# Substitutions in a minibinder against a PepSY domain-containing protein

Target, a PepSY domain-containing protein from Phyllobacteriaceae (possibly just one domain): MKNKAVYLALSAALVSGSAYALDLVPGTQLGTGLAAISGELSESGFEITRYDRNAGMIEVYAVKGDVRHEVHIDPATGKITRVESTTRRGPSPLPGASEEQVRAMLADQGYEIMTFERERRKIEVYAKKDGRLWEIKVHPGTGEVLSVEAEG

Starting minibinder, 66 residues: MRRKRDSERWFPFPVDDDGPVLVYVRVNRRGRIVRIIIFLNGSRIRSIDPERLERRIERRLRRYRR

Predicted structure:
Amino acid sequence: MKNKAVYLALSAALVSGSAYALDLVPGTQLGTGLAAISGELSESGFEITRYDRNAGMIEVYAVKGDVRHEVHIDPATGKITRVESTTRRGPSPLPGASEEQVRAMLADQGYEIMTFERERRKIEVYAKKDGRLWEIKVHPGTGEVLSVEAEG
Amino acid sequence: MRRKRDSERWFPFPVDDDGPVLVYVRVNRRGRIVRIIIFLNGSRIRSIDPERLERRIERRLRRYRR
């Protein structure tokens, strides 16, 4: 019963976002922790898929529609320092390296895969090896390893 | 120290019945957290209370810092 009487709350949530729209640009204040950042982004319709924080930077992947935004935030101020945006939902233009093949290749090299994400322009893998976390980028069409970076 | 000065810990944090949130934490030799990575599955953030997730991560890390 109360839910039908609370159209004002729904209407406020559906405001077109002219003067109150969140601009994902350098200088915008989001916050210094997951709760504050996700609150600001969620209010504007973004979904967070990754929160990555170290002493010098907070990096957040925020998705709205078909666009993924990689947002860098100064952990001291909570302000955006950089934004990079890419379209996520494009299909591979060619039959690509299978997930099974990429997983097998990395396992043969001693990696224990933690996450596997296929994107239009790369496959991104986080994997453990030798007690470390590795970020591995793989060509989505050929299965070639493009980069391997230790996270530390 | 050729490999690293830090120890690495990986924690699967179940946040609801629909699947885990994967959290990676690196802790230096003094016991300070030097990096946190949280992987969120697609649209799951709307079903997750971010403040609750942060508190659960901090509680889990306090146990390991002891």

The site centered on an exposed target strand running from Glu47 to Asn54. The binder's second strand lay alongside it, with Ile36, Ile38 and Leu40 making backbone hydrogen bonds to target Arg53, Tyr51 and Thr49. On one flank, the binder's helix met target Leu34 and Ala35. On the other, its first strand reached target Met114, Leu133 and Gly152.

All structures and binding outcomes here were computational estimates, never measured. Each candidate was built from and compared with the working design, meaning the best one up to that point.

## I37Y and P50R

With I37Y and P50R, the binder was less likely to bind, by the model. Ile37, on the second strand, had packed against target Arg50 and Asp52, and Pro50, in the helix, against target Leu34 and Ala35. No reliable pose emerged. A bulky ring on the strand or a charge beside that nonpolar patch could have been responsible.

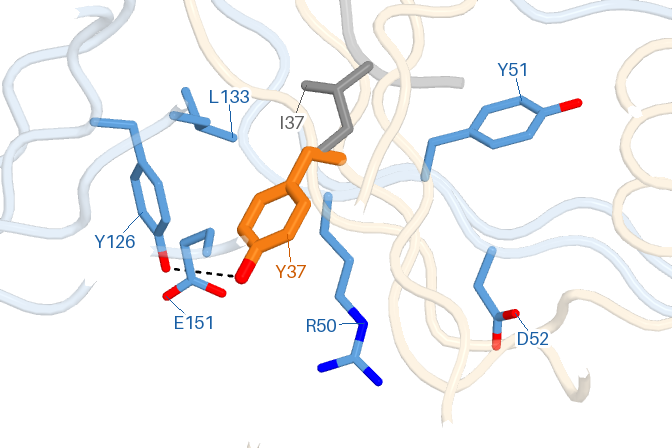
I37Y near target Arg50, Tyr51 and Asp52, with the old side chain gray, the new one orange and target residues blue. Each close-up shows one of several predicted models, with close polar atoms joined by dashes; a bond that most other predictions lack is treated as absent in the text.

## S43R, P50L and E51D

The combination of S43R, P50L and E51D was predicted to be deleterious. Loop residue Ser43 had only grazed target Glu47, and helix residue Glu51 had done the same with target Ala35, so Pro50 held the only substantial contacts of the three. The model could not place this candidate with confidence, and no single substitution could be blamed.

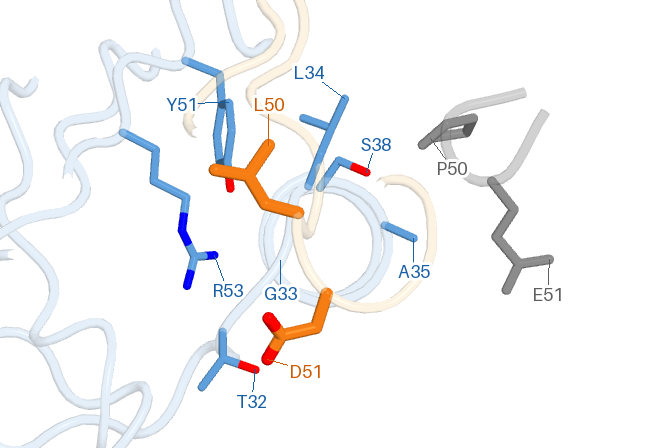
P50L and E51D overlaid on the earlier pose, near target Leu34, Ala35 and Ser38.

## L40H and S43N

Predicted affinity was lower with L40H and S43N. Leu40, in the loop after the second strand, had packed on target Ile48 and Thr49 and hydrogen-bonded to the latter's backbone. The candidate had no dependable pose. Polar histidine may have been a poor replacement for that packing, although S43N was not tested separately.

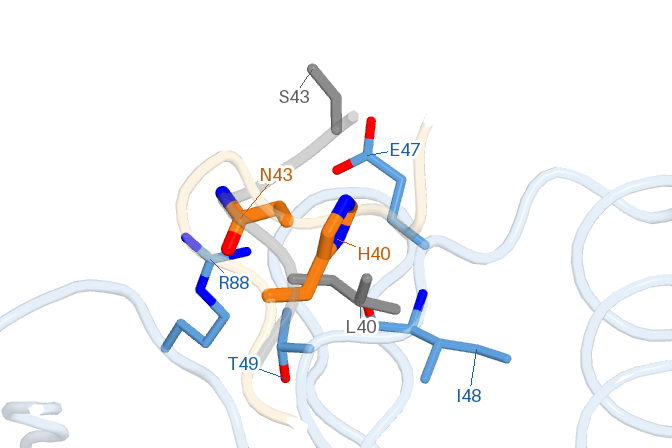
L40H and S43N near target Glu47, Ile48 and Thr49.

## R3F and D17N

R3F with D17N was superior by the score, and this candidate became the working design. Both positions lay in loops, and neither made steady contact with the target before or after. The pair removed one positive and one negative charge, but the contacts did not explain the gain.

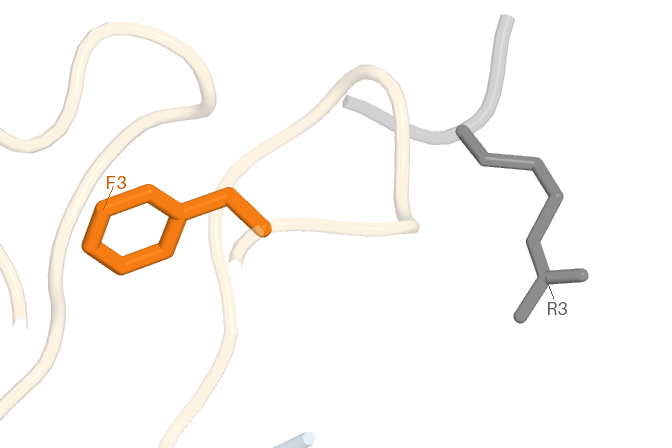
R3F, with the old binder overlaid on the new pose and no target residue close enough to draw.

## E51S, E58F and R60I

Three helix substitutions, E51S, E58F and R60I, together lowered predicted affinity. Glu51 had packed on target Ala35 in the working design, whereas the shorter serine hardly reached it. Positions 58 and 60 had no steady target contact either way. Binder Trp10 also lost its packing on target Leu133, so the cost may have been spread across the interface.

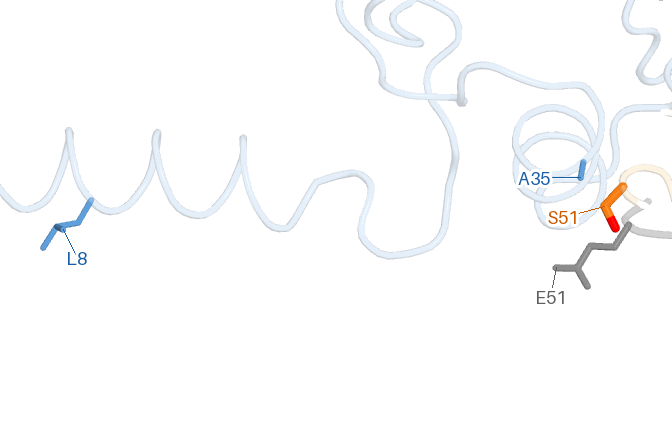
E51S near target Leu8 and Ala35.

## S47V

S47V alone was predicted to be strongly deleterious. Ser47 sat in the loop leading to the helix and had no steady target contact, yet the valine candidate lacked a credible pose. The contacts offered no explanation, though a β-branched side chain might have disturbed the loop's shape.

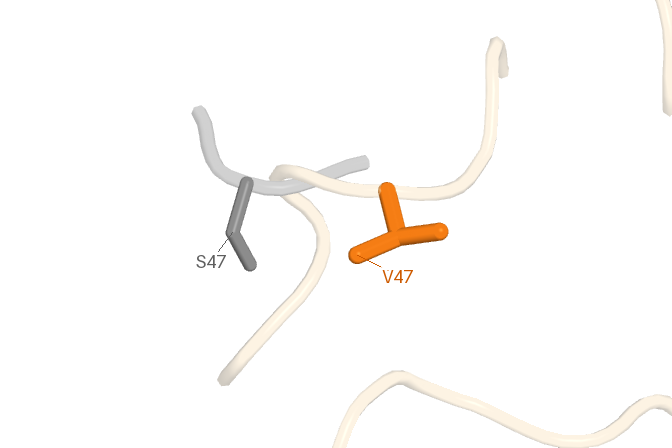
S47V overlaid on the earlier pose, with no target residue close enough to draw.

## I37D

I37D made the binder much less likely to bind, by the model. Ile37 had rested against target Arg50 and Asp52, and the aspartate version could not be placed reliably. A nearby arginine can make an acid look attractive, but this one probably sacrificed nonpolar packing while bringing negative charge close to target Asp52. Aspartate is also a poor strand former.

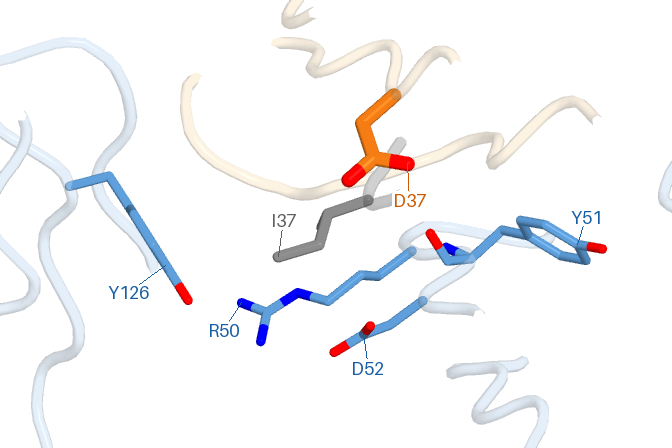
I37D overlaid on the earlier pose, near target Arg50, Tyr51, Asp52 and Tyr126.

## I36R and R46N

The candidate carrying I36R and R46N was inferior by the score. Ile36 had paired through its backbone with target Arg53, and loop residue Arg46 had packed on target Ser42. With no trustworthy pose, the effect of adding a positive charge near target Arg53 could not be separated from that of shortening residue 46.

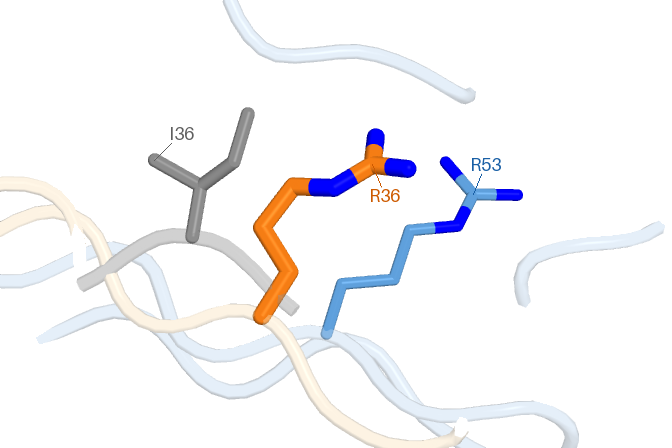
I36R beside target Arg53.

## I33L, I36R and P50L

Predicted affinity was much higher with I33L, I36R and P50L, and all three were carried forward. Arg36 kept the backbone hydrogen bond to target Arg53 despite their like charges. Leu50 packed on target Ala35 as proline had, and strand position 33 still made no steady contact.

The new contacts appeared elsewhere: Arg5 packed on target Arg132, Arg26 hydrogen-bonded to the backbone of target Glu151, and Ile38 packed on target Leu34. The binder may have settled more snugly overall, but no one substitution could take the credit. Both I36R and P50L had appeared in losing combinations, which shows how little a group's result says about its members.

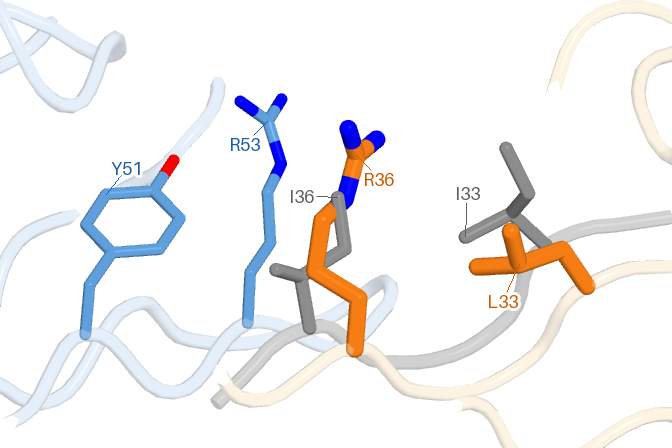
I36R and I33L, shown with target Tyr51 and Arg53.

## R5L and F39I

R5L with F39I was far inferior by the score. Loop residue Arg5 had packed on target Arg132, a contact leucine did not keep. On the second strand, Phe39 had covered target Arg50, Met114, Thr115 and Leu133.

The pose shifted, and Ile39 instead packed on target Ile48, Thr49 and Arg50, with a backbone hydrogen bond to target Thr49. Arg35 and Arg36 ended up near target Arg53 and Arg50, respectively, while Glu8 lost its contacts. Lost aromatic packing and like-charge crowding were both plausible costs.

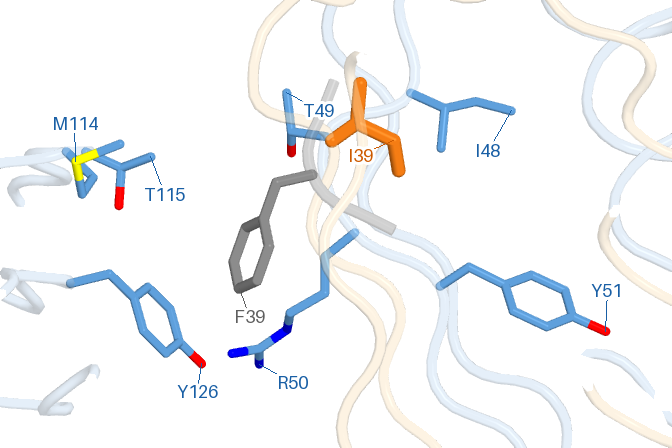
F39I among target Ile48, Thr49, Arg50, Met114 and Thr115.

## E8H and E54P

Together, E8H and E54P were predicted to be highly deleterious. Loop residue Glu8 had packed on target Arg132 and Gly152 and hydrogen-bonded to the backbone of target Leu133. Glu54, in the helix, had hydrogen-bonded to the backbone of target Leu34 and Ala35. No convincing pose remained. Both flanks lost a carboxylate, and proline may also have distorted the helix.

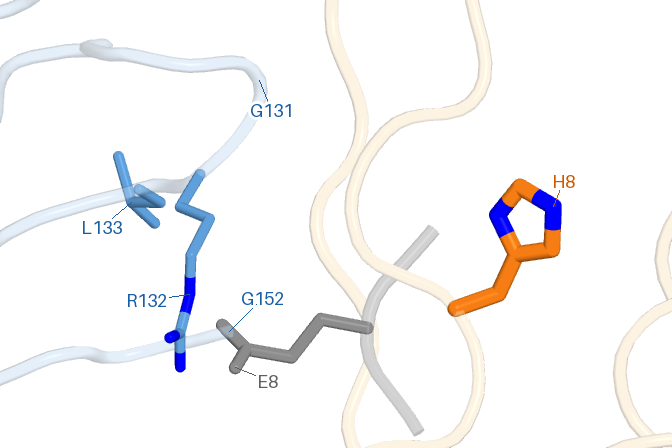
E8H near target Arg132, Leu133 and Gly152.

## S47V on the updated working design

Tried in this newer background, S47V again gave much lower predicted affinity. This time there was a pose, in which Val47, like serine, made no steady target contact. Arg5 lost its packing on target Arg132, but that hardly accounted for so large a drop. The repeat suggested an indirect role for this loop position.

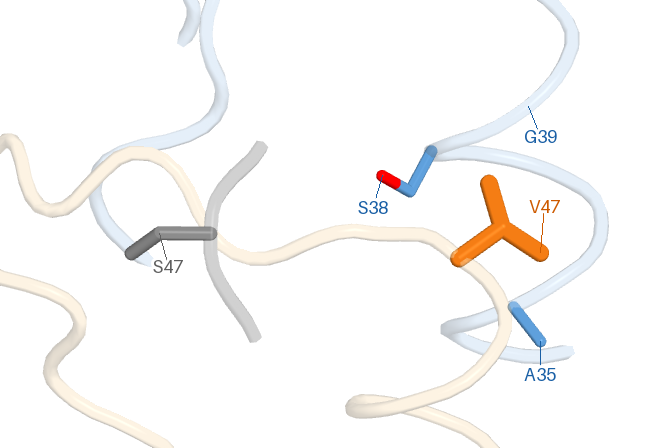
S47V, with the old binder overlaid on the new pose, near target Ala35, Ser38 and Gly39.

## E54H

By the model, E54H left the binder far less likely to bind. Glu54 had packed on target Gly33 and Leu34 while hydrogen-bonding to the backbone of target Leu34 and Ala35, and histidine gave no reliable pose. A carboxylate suits the exposed backbone NH groups at the start of a helix. Neither histidine nor the earlier proline would be expected to reproduce that interaction.

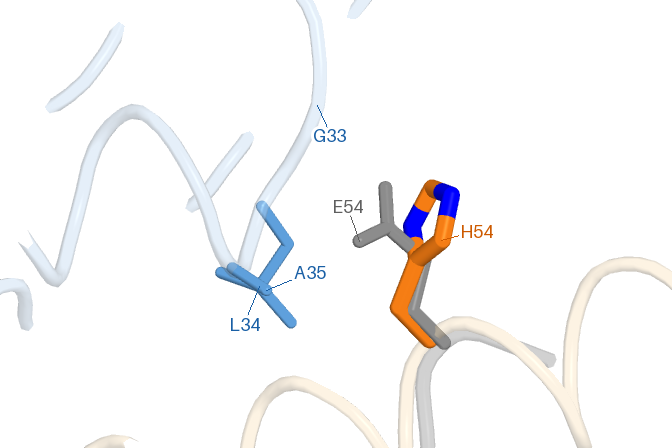
E54H overlaid on the earlier pose, beside target Gly33, Leu34 and Ala35.

## R26A

Predicted affinity fell sharply with R26A. From the first strand, Arg26 had reached the target's C-terminus, hydrogen-bonding to the backbone of Glu151 and packing on Gly152. The model found no secure placement for the alanine candidate. A methyl group offers neither the reach nor the hydrogen-bond donors that this acidic end of the target seemed to favor.

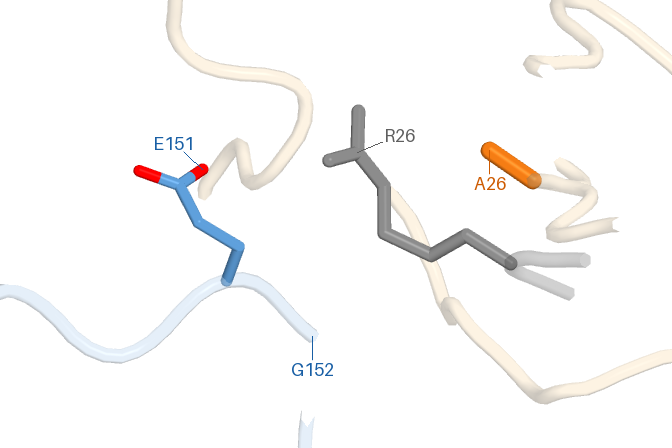
R26A near target Glu151 and Gly152.

## R35K, L40F and R46M

The set R35K, L40F and R46M was much inferior by the score. Arg35, on the second strand, had formed salt bridges with target Asp52 and Glu151, and Arg46 had formed one with target Glu47. Leu40 had packed on target Ile48 and Thr49. The pose became uncertain. Methionine could not keep a salt bridge, and lysine and phenylalanine may have fitted less well, but their effects were not separable.

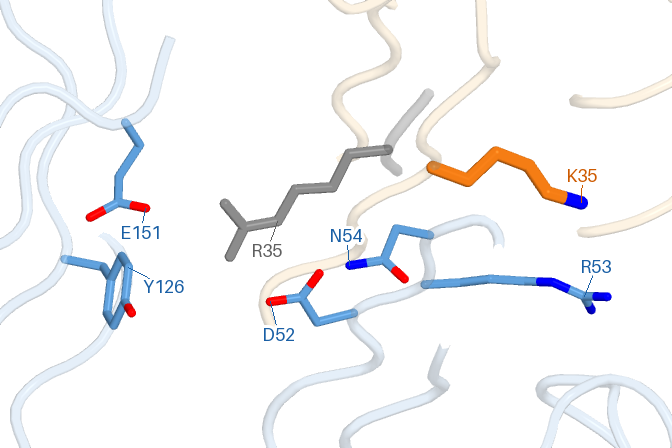
R35K overlaid on the earlier pose, near target Asp52, Asn54 and Glu151.

## R26G

R26G was predicted to be severely deleterious. Gly26 made no steady contact where arginine had held target Glu151 and Gly152, and the pose shifted. Pro12, Tyr24 and Val34 gained packing on target Glu151, Tyr126 and Asn54, respectively, while Arg5 and Glu8 lost target Arg132. Taken with the alanine result, this suggested that the long side chain helped anchor the working design's pose.

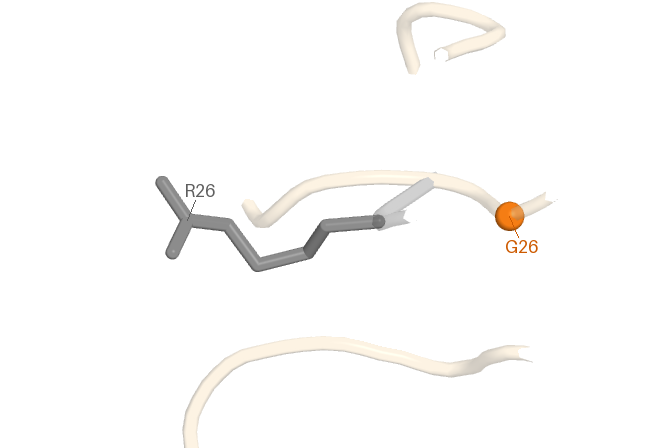
R26G, with the old binder overlaid on the new pose and no target residue close enough to draw.

## R35Y

With R35Y, the binder was more likely to bind, by the model, and the substitution was kept. The salt bridges from Arg35 to target Asp52 and Glu151 disappeared as the pose shifted. Tyr35 packed on target Tyr51 and Arg53 and made the backbone hydrogen bond to the latter that residue 36 had made before.

This suggested that the strand had slid by one residue. Val34 now packed on target Asn54 and Arg36 on target Arg50, while Arg5 and Glu8 let go of target Arg132. A similar shift with R5L and F39I had put Arg35 beside target Arg53. An uncharged aromatic ring plausibly suited that spot better.

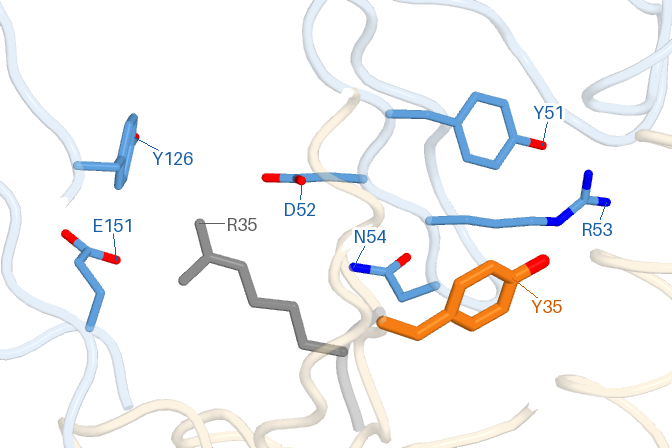
R35Y near target Tyr51, Asp52, Arg53 and Glu151.

## Y24P and R36E

Y24P with R36E brought a large drop in predicted affinity. Tyr24, on the first strand, had packed on target Leu133. Arg36 had packed on target Arg50 and Asp52, forming a salt bridge with the aspartate. No dependable pose was found. Glutamate might have attracted the arginine but repelled the aspartate, and proline could have disrupted the binder's own sheet, so either might have caused the loss.

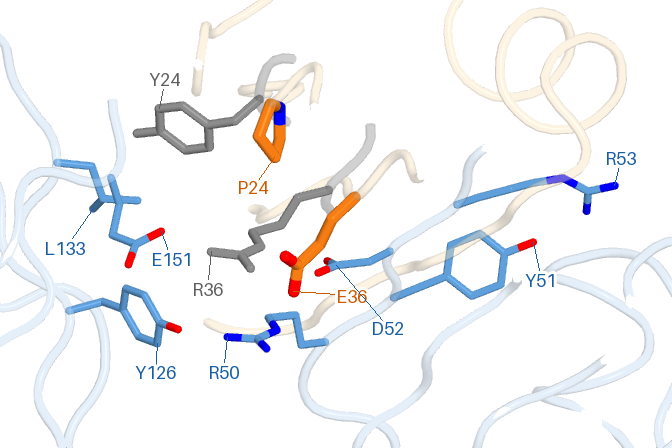
R36E and Y24P overlaid on the earlier pose, near target Arg50, Asp52, Tyr126 and Leu133.

## G42P

G42P was predicted to be beneficial and was retained. Gly42, in the loop after the second strand, had only brushed target Glu47, whereas Pro42 packed on target Glu47, Ile48 and Thr49. The ring added nonpolar surface at the end of the paired strands and may also have stiffened the loop.

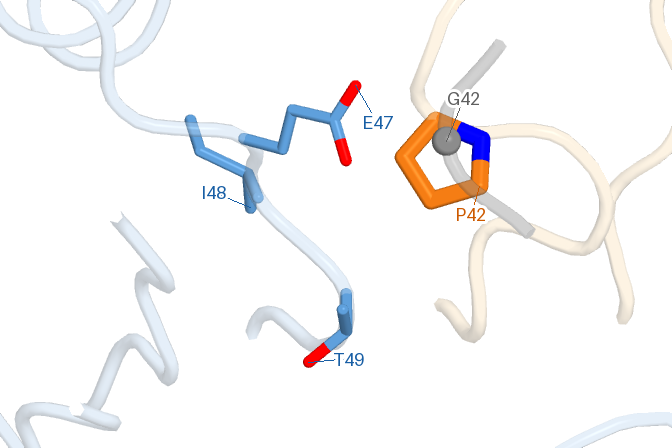
G42P beside target Glu47, Ile48 and Thr49.

## The resulting design and what the target favors

The best design overall carried R3F, D17N, I33L, R35Y, I36R, G42P and P50L. Its predicted affinity was much higher than that of the starting binder, and its interface was modelled with confidence.

Final sequence: MRFKRDSERWFPFPVDNDGPVLVYVRVNRRGRLVYRIIFLNPSRIRSIDLERLERRIERRLRRYRR

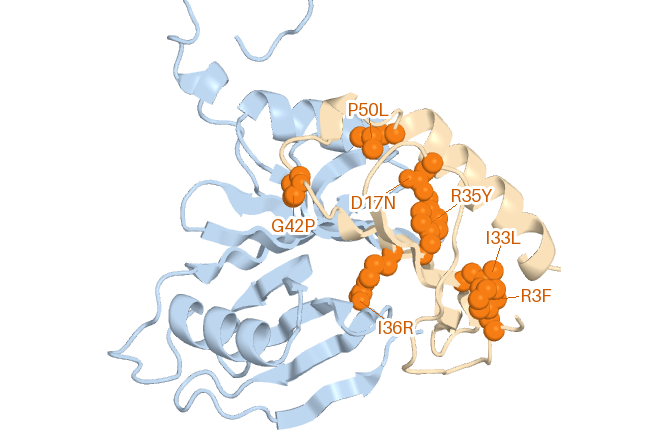
The final complex, with the target pale blue, the binder pale orange and side chains that differ from the start as orange spheres.

Above all, the predictions favored a binder strand paired with the target's exposed strand. In the final pose, Tyr35, Ile37 and Phe39 made backbone hydrogen bonds to target Arg53, Tyr51 and Thr49. Their aromatic or aliphatic side chains covered target Tyr51, Ile48 and Leu34, and Pro42 extended the packing to target Glu47. On the strand's other face, Arg36 supplied a long cationic side chain that bridged to target Asp52 and hydrogen-bonded to target Tyr126, despite the nearby target Arg50.

In the helix, the model favored nonpolar Leu50 against target Leu34 and Ala35, with glutamate at position 54. Glu54 hydrogen-bonded to the target's Leu34 backbone and to its Tyr51, and joined Glu58 in salt bridges to target Arg53. On the opposite flank, Leu22 and Tyr24 covered target Leu133, and Leu40 covered target Met114, all with substantial nonpolar surface.

The predictions argued against histidine at 54, aspartate at 37, valine at 47, and alanine or glycine at 26. Those results preceded the strand's shift, and Arg26 was no longer among the final contacts, so they may depend on the pose. Prolines within the binder's strand or helix appeared only in losing combinations, while the one at loop position 42 was predicted to help.